Designing a minibinder against a naphthalene dioxygenase ferredoxin

The target is the ferredoxin component of the naphthalene 1,2-dioxygenase/salicylate 5-hydroxylase systems, from the PVC group.

Target sequence: MPWIKAAKSQDVPVGTGKLVIVDDYLIALFNVDGVFYAIDDACPHQGAPLSDGRVEGCVAICPWHGAEFDVTTGKLLGGPGVRDVQAYAVKTKEDDVLIEVP

Starting binder sequence: DRTLREIARVEIISRRDRGEYLIEFEFRARDDGTLVSWRVLSATAPDTPRLRRLIERVGRYLARRIGARLRRAAQ

Structure prediction before any mutation:
């Protein structure tokens, strides 16, 4: 699996998310207290952009209807949802945030 | 009729290329709904059939994102 430079760490402030587009993958990259996590951006419910939602701890909250996802695993935790989302491995090297994309 | 325009700066990453696109979205209110269109204002990546298809898919996704935001703001 290739590791792709997805963002600079300074471009994703703590407590925020950013949409990253790698080929056909739409990925929400979250900064949780200096640690980065990545899940699918499109909420399975109606395609809402999870990167536009709130993140509280390691929980991403869908901006349209409040579905909640664990950003570390992609698991659906609550709210109106039908399935988990894909989680992606993330690492940092200096100020680069790298995502492993299938 | 109301016309809303939004410009998005979009980076699309591939294994060999990285392109930055400036895309203008236009939303025009109509009697039977909202007419959505977009165009690429500038691009740093090569113009290939694969990248054109990716941009078209990304444009649809972003248009839905912006359109949903506008509809929710009207509530």
């Amino acid at each position: 699996m290739p590791w792709i430079k997805a963002a600079k760490s300074q471009d994703v402030p703590v407590g925020t998310g950013k949409l990253v587009i790698v080929d056909d993958y739409l990925i929400a990259l979250f900064n949780v207290d200096g640690v980065f996590y990545a899940i699918d951006d499109a909420c399975p419910h109606q395609g809402a952009p999870l990167s536009d939602g709130r993140v509280e701890g390691c929980v991403a909250i869908c901006p349209w209807h409040g579905a909640e996802f664990d950003v570390t695993t992609g698991k659906l935790l609550g709210g109106p949802g039908v399935r988990d989302v894909q989680a992606y491995a993330v690492k940092t090297k200096e100020d680069d945030v790298l995502i492993e994309v299938p | 009729d109301r016309t809303l325009r939004e410009i998005a700066r979009v980076e699309i990453i591939s294994r060999r290329d990285r392109g930055e696109y400036l895309i203008e979205f236009e939303f025009r209110a109509r009697d039977d709904g909202t007419l959505v269109s977009w165009r690429v204002l500038s691009a740093t990546a090569p113009d290939t059939p694969r990248l054109r298809r990716l941009i078209e898919r990304v444009g649809r996704y972003l248009a839905r994102r912006i359109g949903a935001r506008l509809r929710r703001a009207a509530q």

Every structure and outcome described here was computed, and none was measured.

The first variant made R50F/R64Q/R65Q in the binder, and its complex was predicted to form less readily than that of the starting design, which stayed the reference. All three arginines sat on the binder's helix. R50 gave up a salt bridge to target D23, R64 a hydrogen bond to the backbone of target Q46, and R65 a salt bridge to target D52, although Q65 still lay against target P49. Removing so much positive charge opposite an acidic surface plausibly hurt, but no single edit could be blamed.

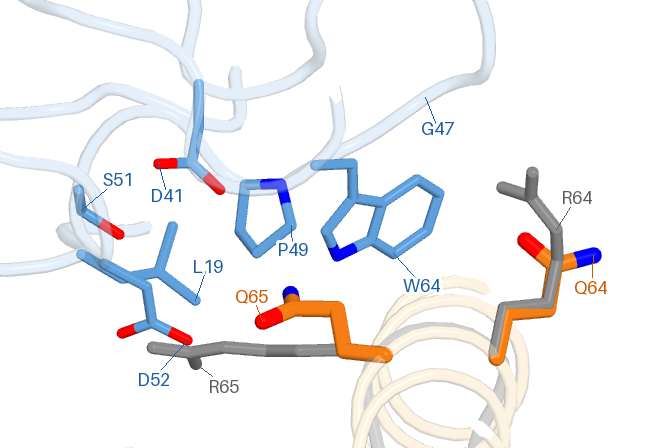
R64Q and R65Q near target D41, P49, D52 and W64, with old side chains gray, new ones orange and target residues blue. Each close-up shows one of several predicted models, with close polar atoms joined by dashes; the text counts only contacts that most of the models share.

With V10I/L62Q, the binder was predicted to grip more loosely than the reference. Position 10, on the binder's first strand, only grazed target I21 before and after, as did helix position 62 with target L19. A polar glutamine may have suited that hydrophobic spot poorly. Elsewhere, binder L54 left target D23, and R50 replaced R57 as the binder's salt-bridge partner for target D24.

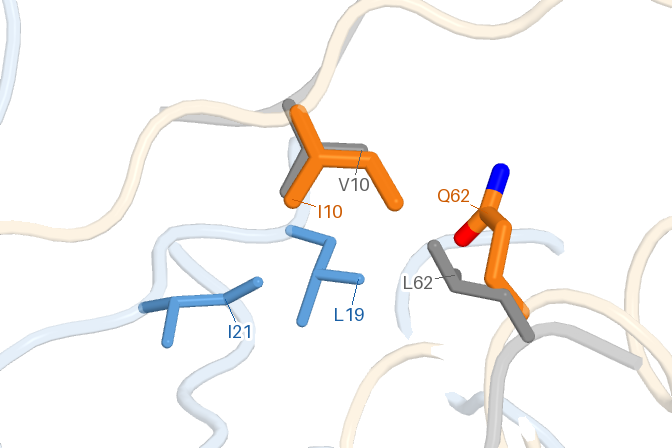
V10I and L62Q with target L19 and I21.

When I13P/E56A/R72A was applied, predicted binding went down sharply. Binder I13 had packed against target I4 and V22 while its backbone paired with target I21 and D23. Proline lost the V22 contact and the bond to I21, as one would expect of a strand residue with no amide hydrogen to donate. On the binder's helix, E56 had no persistent target contact, and R72 had only brushed target P63 and W64.

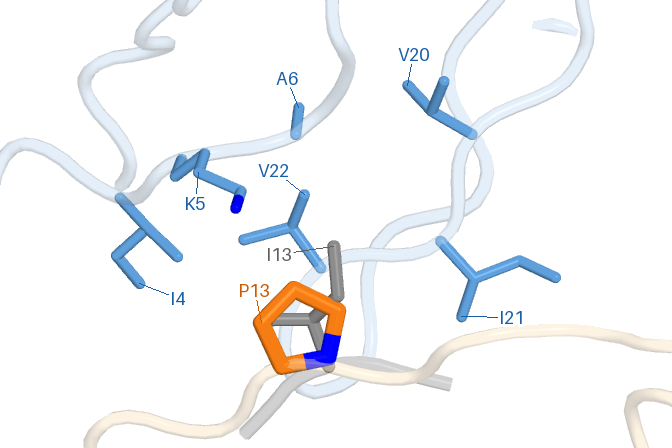
I13P beside target I4, V20, I21 and V22.

After R69Y alone, the complex was expected to form less readily. Binder R69, late in the helix, had made a salt bridge with target D52, whereas tyrosine found no lasting partner. Binder I13 also slipped off target V22, and R18 lost its bond to the backbone of target K5. I took this as evidence that position 69 benefits from a positive charge within reach of the aspartate.

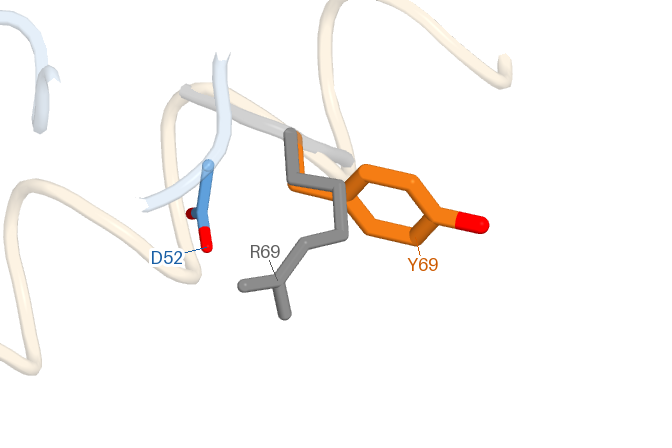
R69Y with target D52.

Once R15M/Y61H/L62F was made, the modelled grip was far looser, and the binder could no longer be placed reliably on the target. In the reference, binder loop residue R15 touched target P2, formed a salt bridge with D23 and bonded to the backbone of P102. Binder Y61 lay against target L26 and A42 and hydrogen-bonded to D41. Histidine may have been too short to do both jobs, and phenylalanine at 62 may have crowded the area by target L19, but there were no trustworthy new contacts to check.

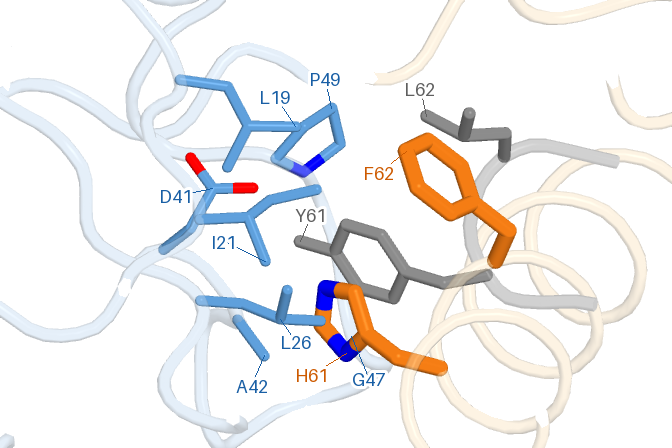
Y61H and L62F with target L19, I21, L26, D41 and A42.

With I12M/L54Q, computed binding fell. Binder I12 had packed from the strand against target I21, which methionine scarcely reached. On the helix, Q54 exchanged leucine's packing against target D23 for a hydrogen bond to its backbone. That bond evidently did not compensate, perhaps because a branched isoleucine fits against I21 better than a flexible methionine.

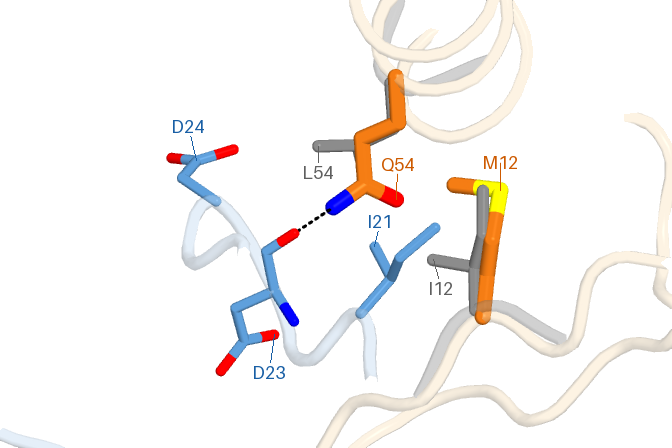
I12M and L54Q with target I21, D23 and D24.

For A8L/I13R/R15V, the complex was predicted to form about as readily, and the reference was retained. Binder R13 preserved the backbone pairing with target I21 and D23 and the packing on I4 and V22, while reaching A6 and bonding to the backbone of K5. Binder V15 lost the arginine's salt bridge but lay against target I4 and D23, with a backbone hydrogen bond to the latter. Position 8 stayed out of contact. Gains and losses may have cancelled, and position 13 evidently tolerated a very different side chain with the backbone pairing intact.

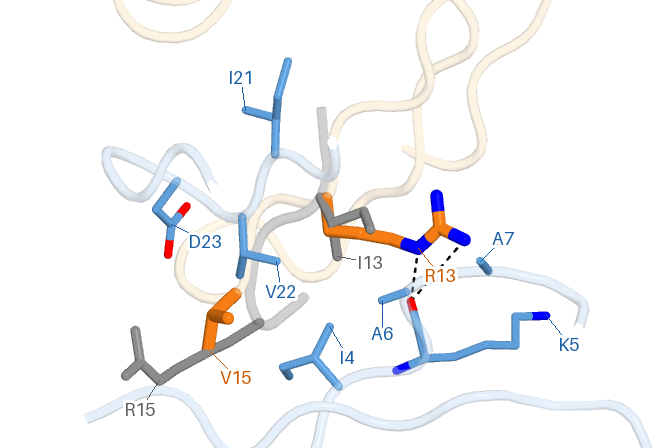
I13R and R15V with target I4, K5, A6, I21, V22 and D23.

Once I13P/R72A was made, the binder was expected to hold the target more loosely. Proline again lost the backbone bond to target I21 and the packing on V22, and A72 made no lasting contact. The setback was smaller than when E56A accompanied these edits, so binder E56 seemed to matter in that background despite having no steady target partner. The contacts did not show why.

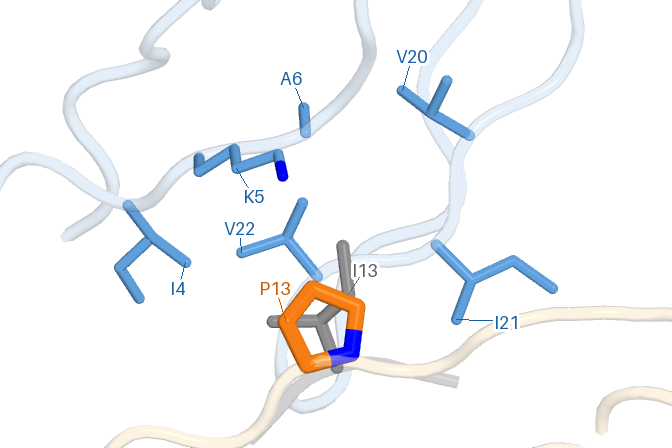
I13P with target I4, K5, A6, I21 and V22.

With I12V/R69W, predicted binding went down. Binder V12 still packed against target I21, but tryptophan at 69, like tyrosine before it, gave up the salt bridge to target D52 and found nothing in its place. The missing charge was the likelier cause, although the shorter side chain at 12 could have contributed.

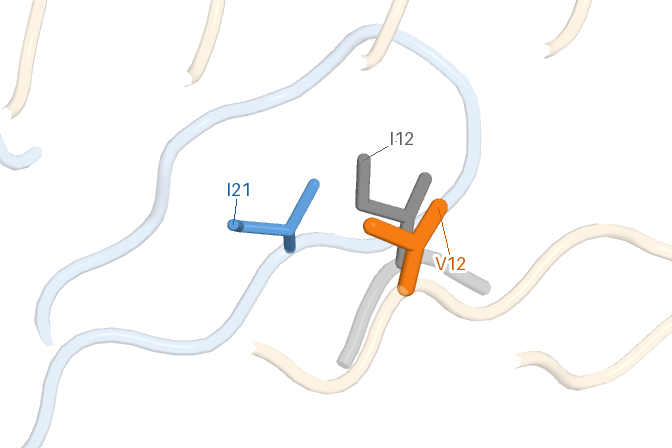
I12V with target I21.

After R57Q alone, the modelled complex formed about as readily, and the edit was not kept. The binder's helix lost its salt bridge from R57 to target D24, which glutamine only skimmed, while binder R15 picked up a contact with target M1. This ion pair appeared dispensable, perhaps because water competes well for such charges.

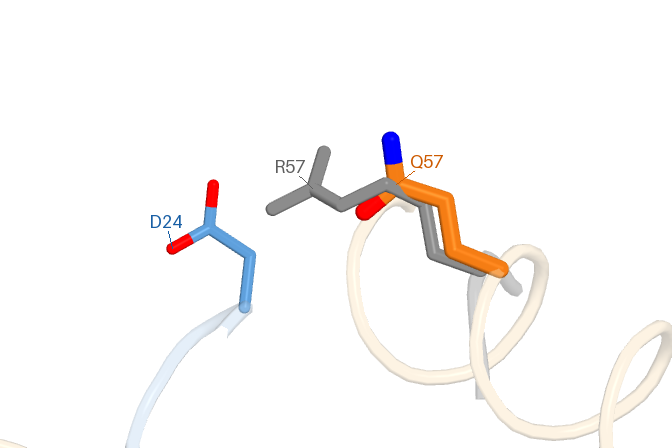
R57Q with target D24.

With I12V/R15I, the predicted grip was looser than that of the reference. This time binder V12 hardly reached target I21. Binder I15 kept the contact with target P2 but lost both the salt bridge to D23 and the bond to the backbone of P102. Unlike the earlier valine at 15, it gained nothing in exchange, which may explain part of the difference.

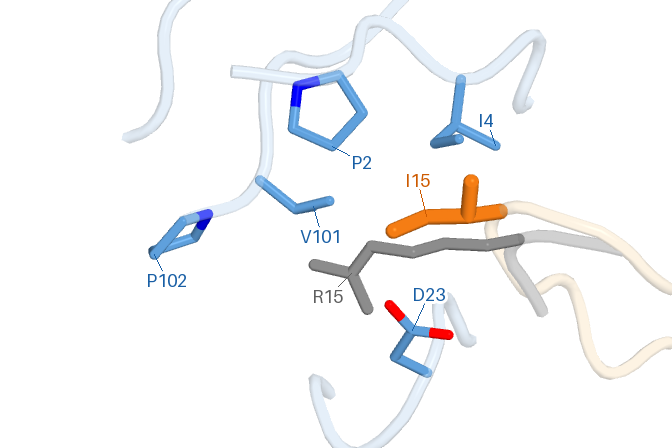
R15I with target P2, I4, D23, V101 and P102.

When V58I/Y61I/L62A was applied, computed binding dropped steeply, leaving no dependable binding arrangement. These edits altered the helix face on which binder V58 had met target I21, Y61 had met L26, D41 and A42, and L62 had approached L19. Isoleucine could supply neither tyrosine's ring nor its hydroxyl. Both variants that lost a reliable placement had changed Y61 and L62 together, so I suspected that pair without being able to separate them.

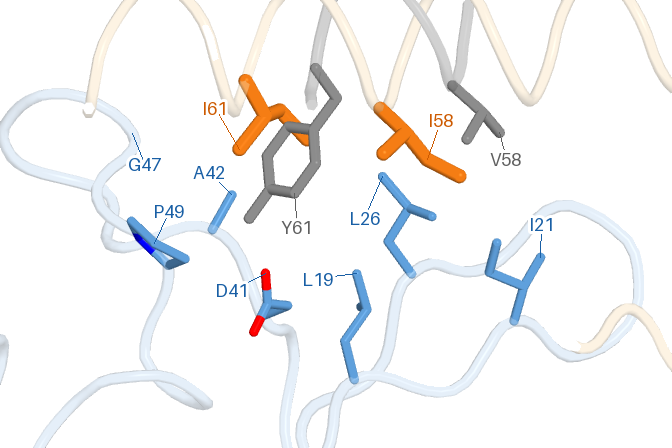
V58I and Y61I with target L19, I21, L26, D41 and A42.

For I12V/R50A/R57K, the complex was expected to form less readily. Binder V12 stayed on target I21, A50 lost the salt bridge to target D23, and K57 bonded to the backbone of target D24 instead of pairing with its carboxylate. Binder I13 also left target V22. Since R57Q had been tolerated, the edits at 12 and 50 were the stronger suspects.

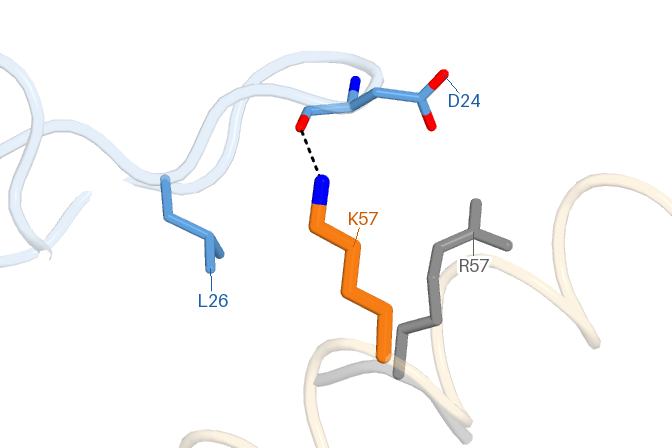
R57K with target D24 and L26.

Once R15N/R65Y was made, the binder was predicted to grip more loosely. Binder N15 retained only the contact with target P2. Binder Y65 still packed against target P49 and D52 but could not form a salt bridge, and the link from binder R57 to target D24 also disappeared. The unreplaced contacts at 15 or the bulky ring at 65 could have been responsible.

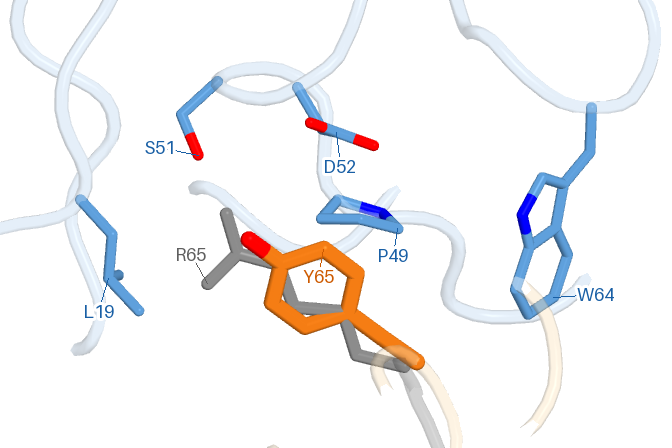
R65Y with target L19, P49, D52 and W64.

With L54I/R65G, predicted binding went up, and this variant became the reference. Binder I54 packed on target D23 as leucine had. G65 lost the salt bridge to target D52 and only grazed P49 and W64, yet contacts appeared elsewhere: binder Y61 bonded to the backbone of target A42, R72 bonded to that of target P63, and R18 packed on target K5. Glycine usually destabilizes a helix, but here removing the side chain may have let the helix settle closer, which glutamine and tyrosine would not have allowed. Neither edit was tested alone.

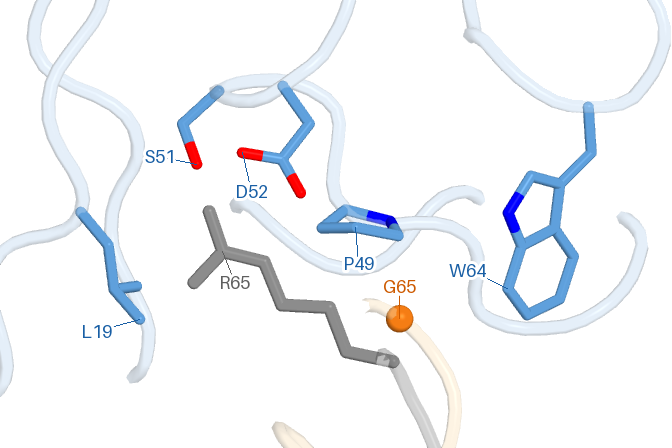
R65G with target L19, P49, D52 and W64.

After E11K/I54L/A68W was added to that design, the complex was predicted to form more readily, and the reference advanced again. Binder E11 had barely met target I21, whereas K11 made a backbone hydrogen bond with it, extending the strand pairing. Binder V10 now packed on target L19, and R15 gained contacts with target I4 and D23.

The restored L54 touched the target only lightly, and W68 lost alanine's contact with target W64 without gaining a stable one. Binder R18 let go of target K5, and R50 lost its salt bridge to target D23. Better strand pairing, perhaps helped by a charge reversal near an acidic target, may have outweighed these losses, though the credit could not be assigned.

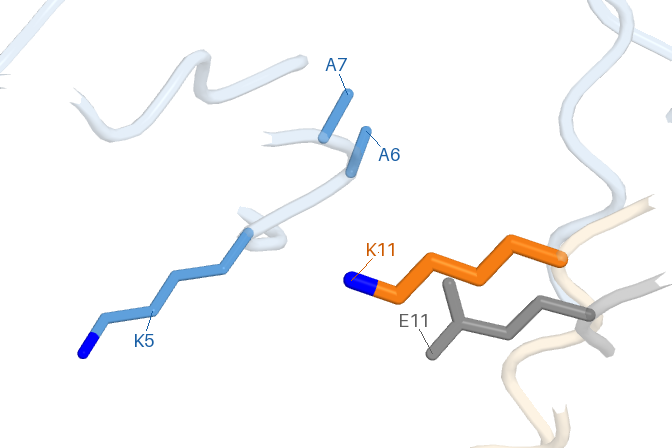
E11K with target K5, A6 and A7.

Once I66V was made, the modelled grip was tighter still, and the edit was kept. Neither side chain at this helix position had a steady target contact, but binder W68 now packed against target W64. The smaller residue may have shifted the helix enough to seat the tryptophan, an indirect effect that the contacts at 66 could not explain.

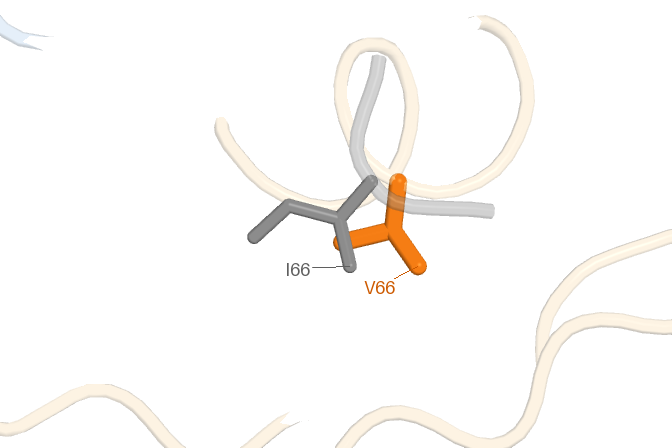
I66V, with no target residue close enough to be drawn.

That variant was the best overall, carrying E11K/R65G/I66V/A68W relative to the start. It was predicted to bind far better than the starting design, and its interface was modelled with confidence.

Final binder sequence: DRTLREIARVKIISRRDRGEYLIEFEFRARDDGTLVSWRVLSATAPDTPRLRRLIERVGRYLARGVGWRLRRAAQ

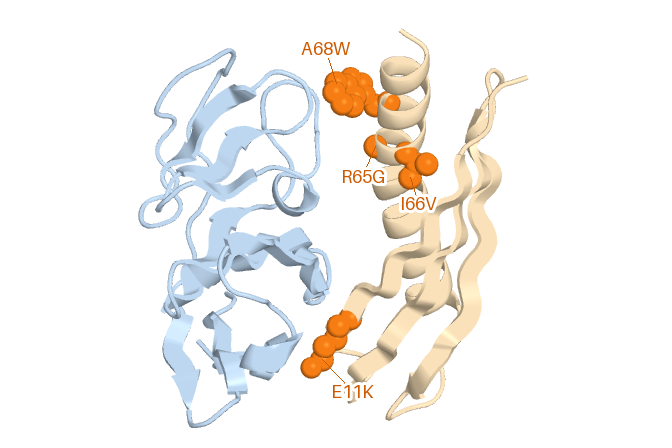
The whole final complex, with the target pale blue, the binder pale orange and the side chains that differ from the start as orange spheres.

For this target, the predictions favor a binder strand whose backbone pairs with target I21 and D23, through positions 11 and 13, with a helix packed alongside. Binder V10, I12, V58 and L62 supplied hydrophobic cover for target L19 and I21. Isoleucine looked the safest choice at 12, although it was never changed alone. Position 13 accepted isoleucine or, alongside other edits, arginine. Arginine at 15 served well, pairing with target D23 and bonding to the backbone of V101 and P102.

On the helix, the predictions favor tyrosine at 61, which packed among target L26, D41, A42 and P49 and hydrogen-bonded to D41 and A42. They also favor arginine at 69 for target D52, and valine over isoleucine at 66. In the best design, glycine at 65 accompanied R64 bonding to the backbone of target Q46 and W68 lying against target P63 and W64. Not every salt bridge was needed: the one from binder R57 was expendable, and those from R50 and R65 were lost in variants that improved. The changes to avoid, on these predictions, are proline in the pairing strand, aromatic residues at 69, and replacing Y61 and L62 together.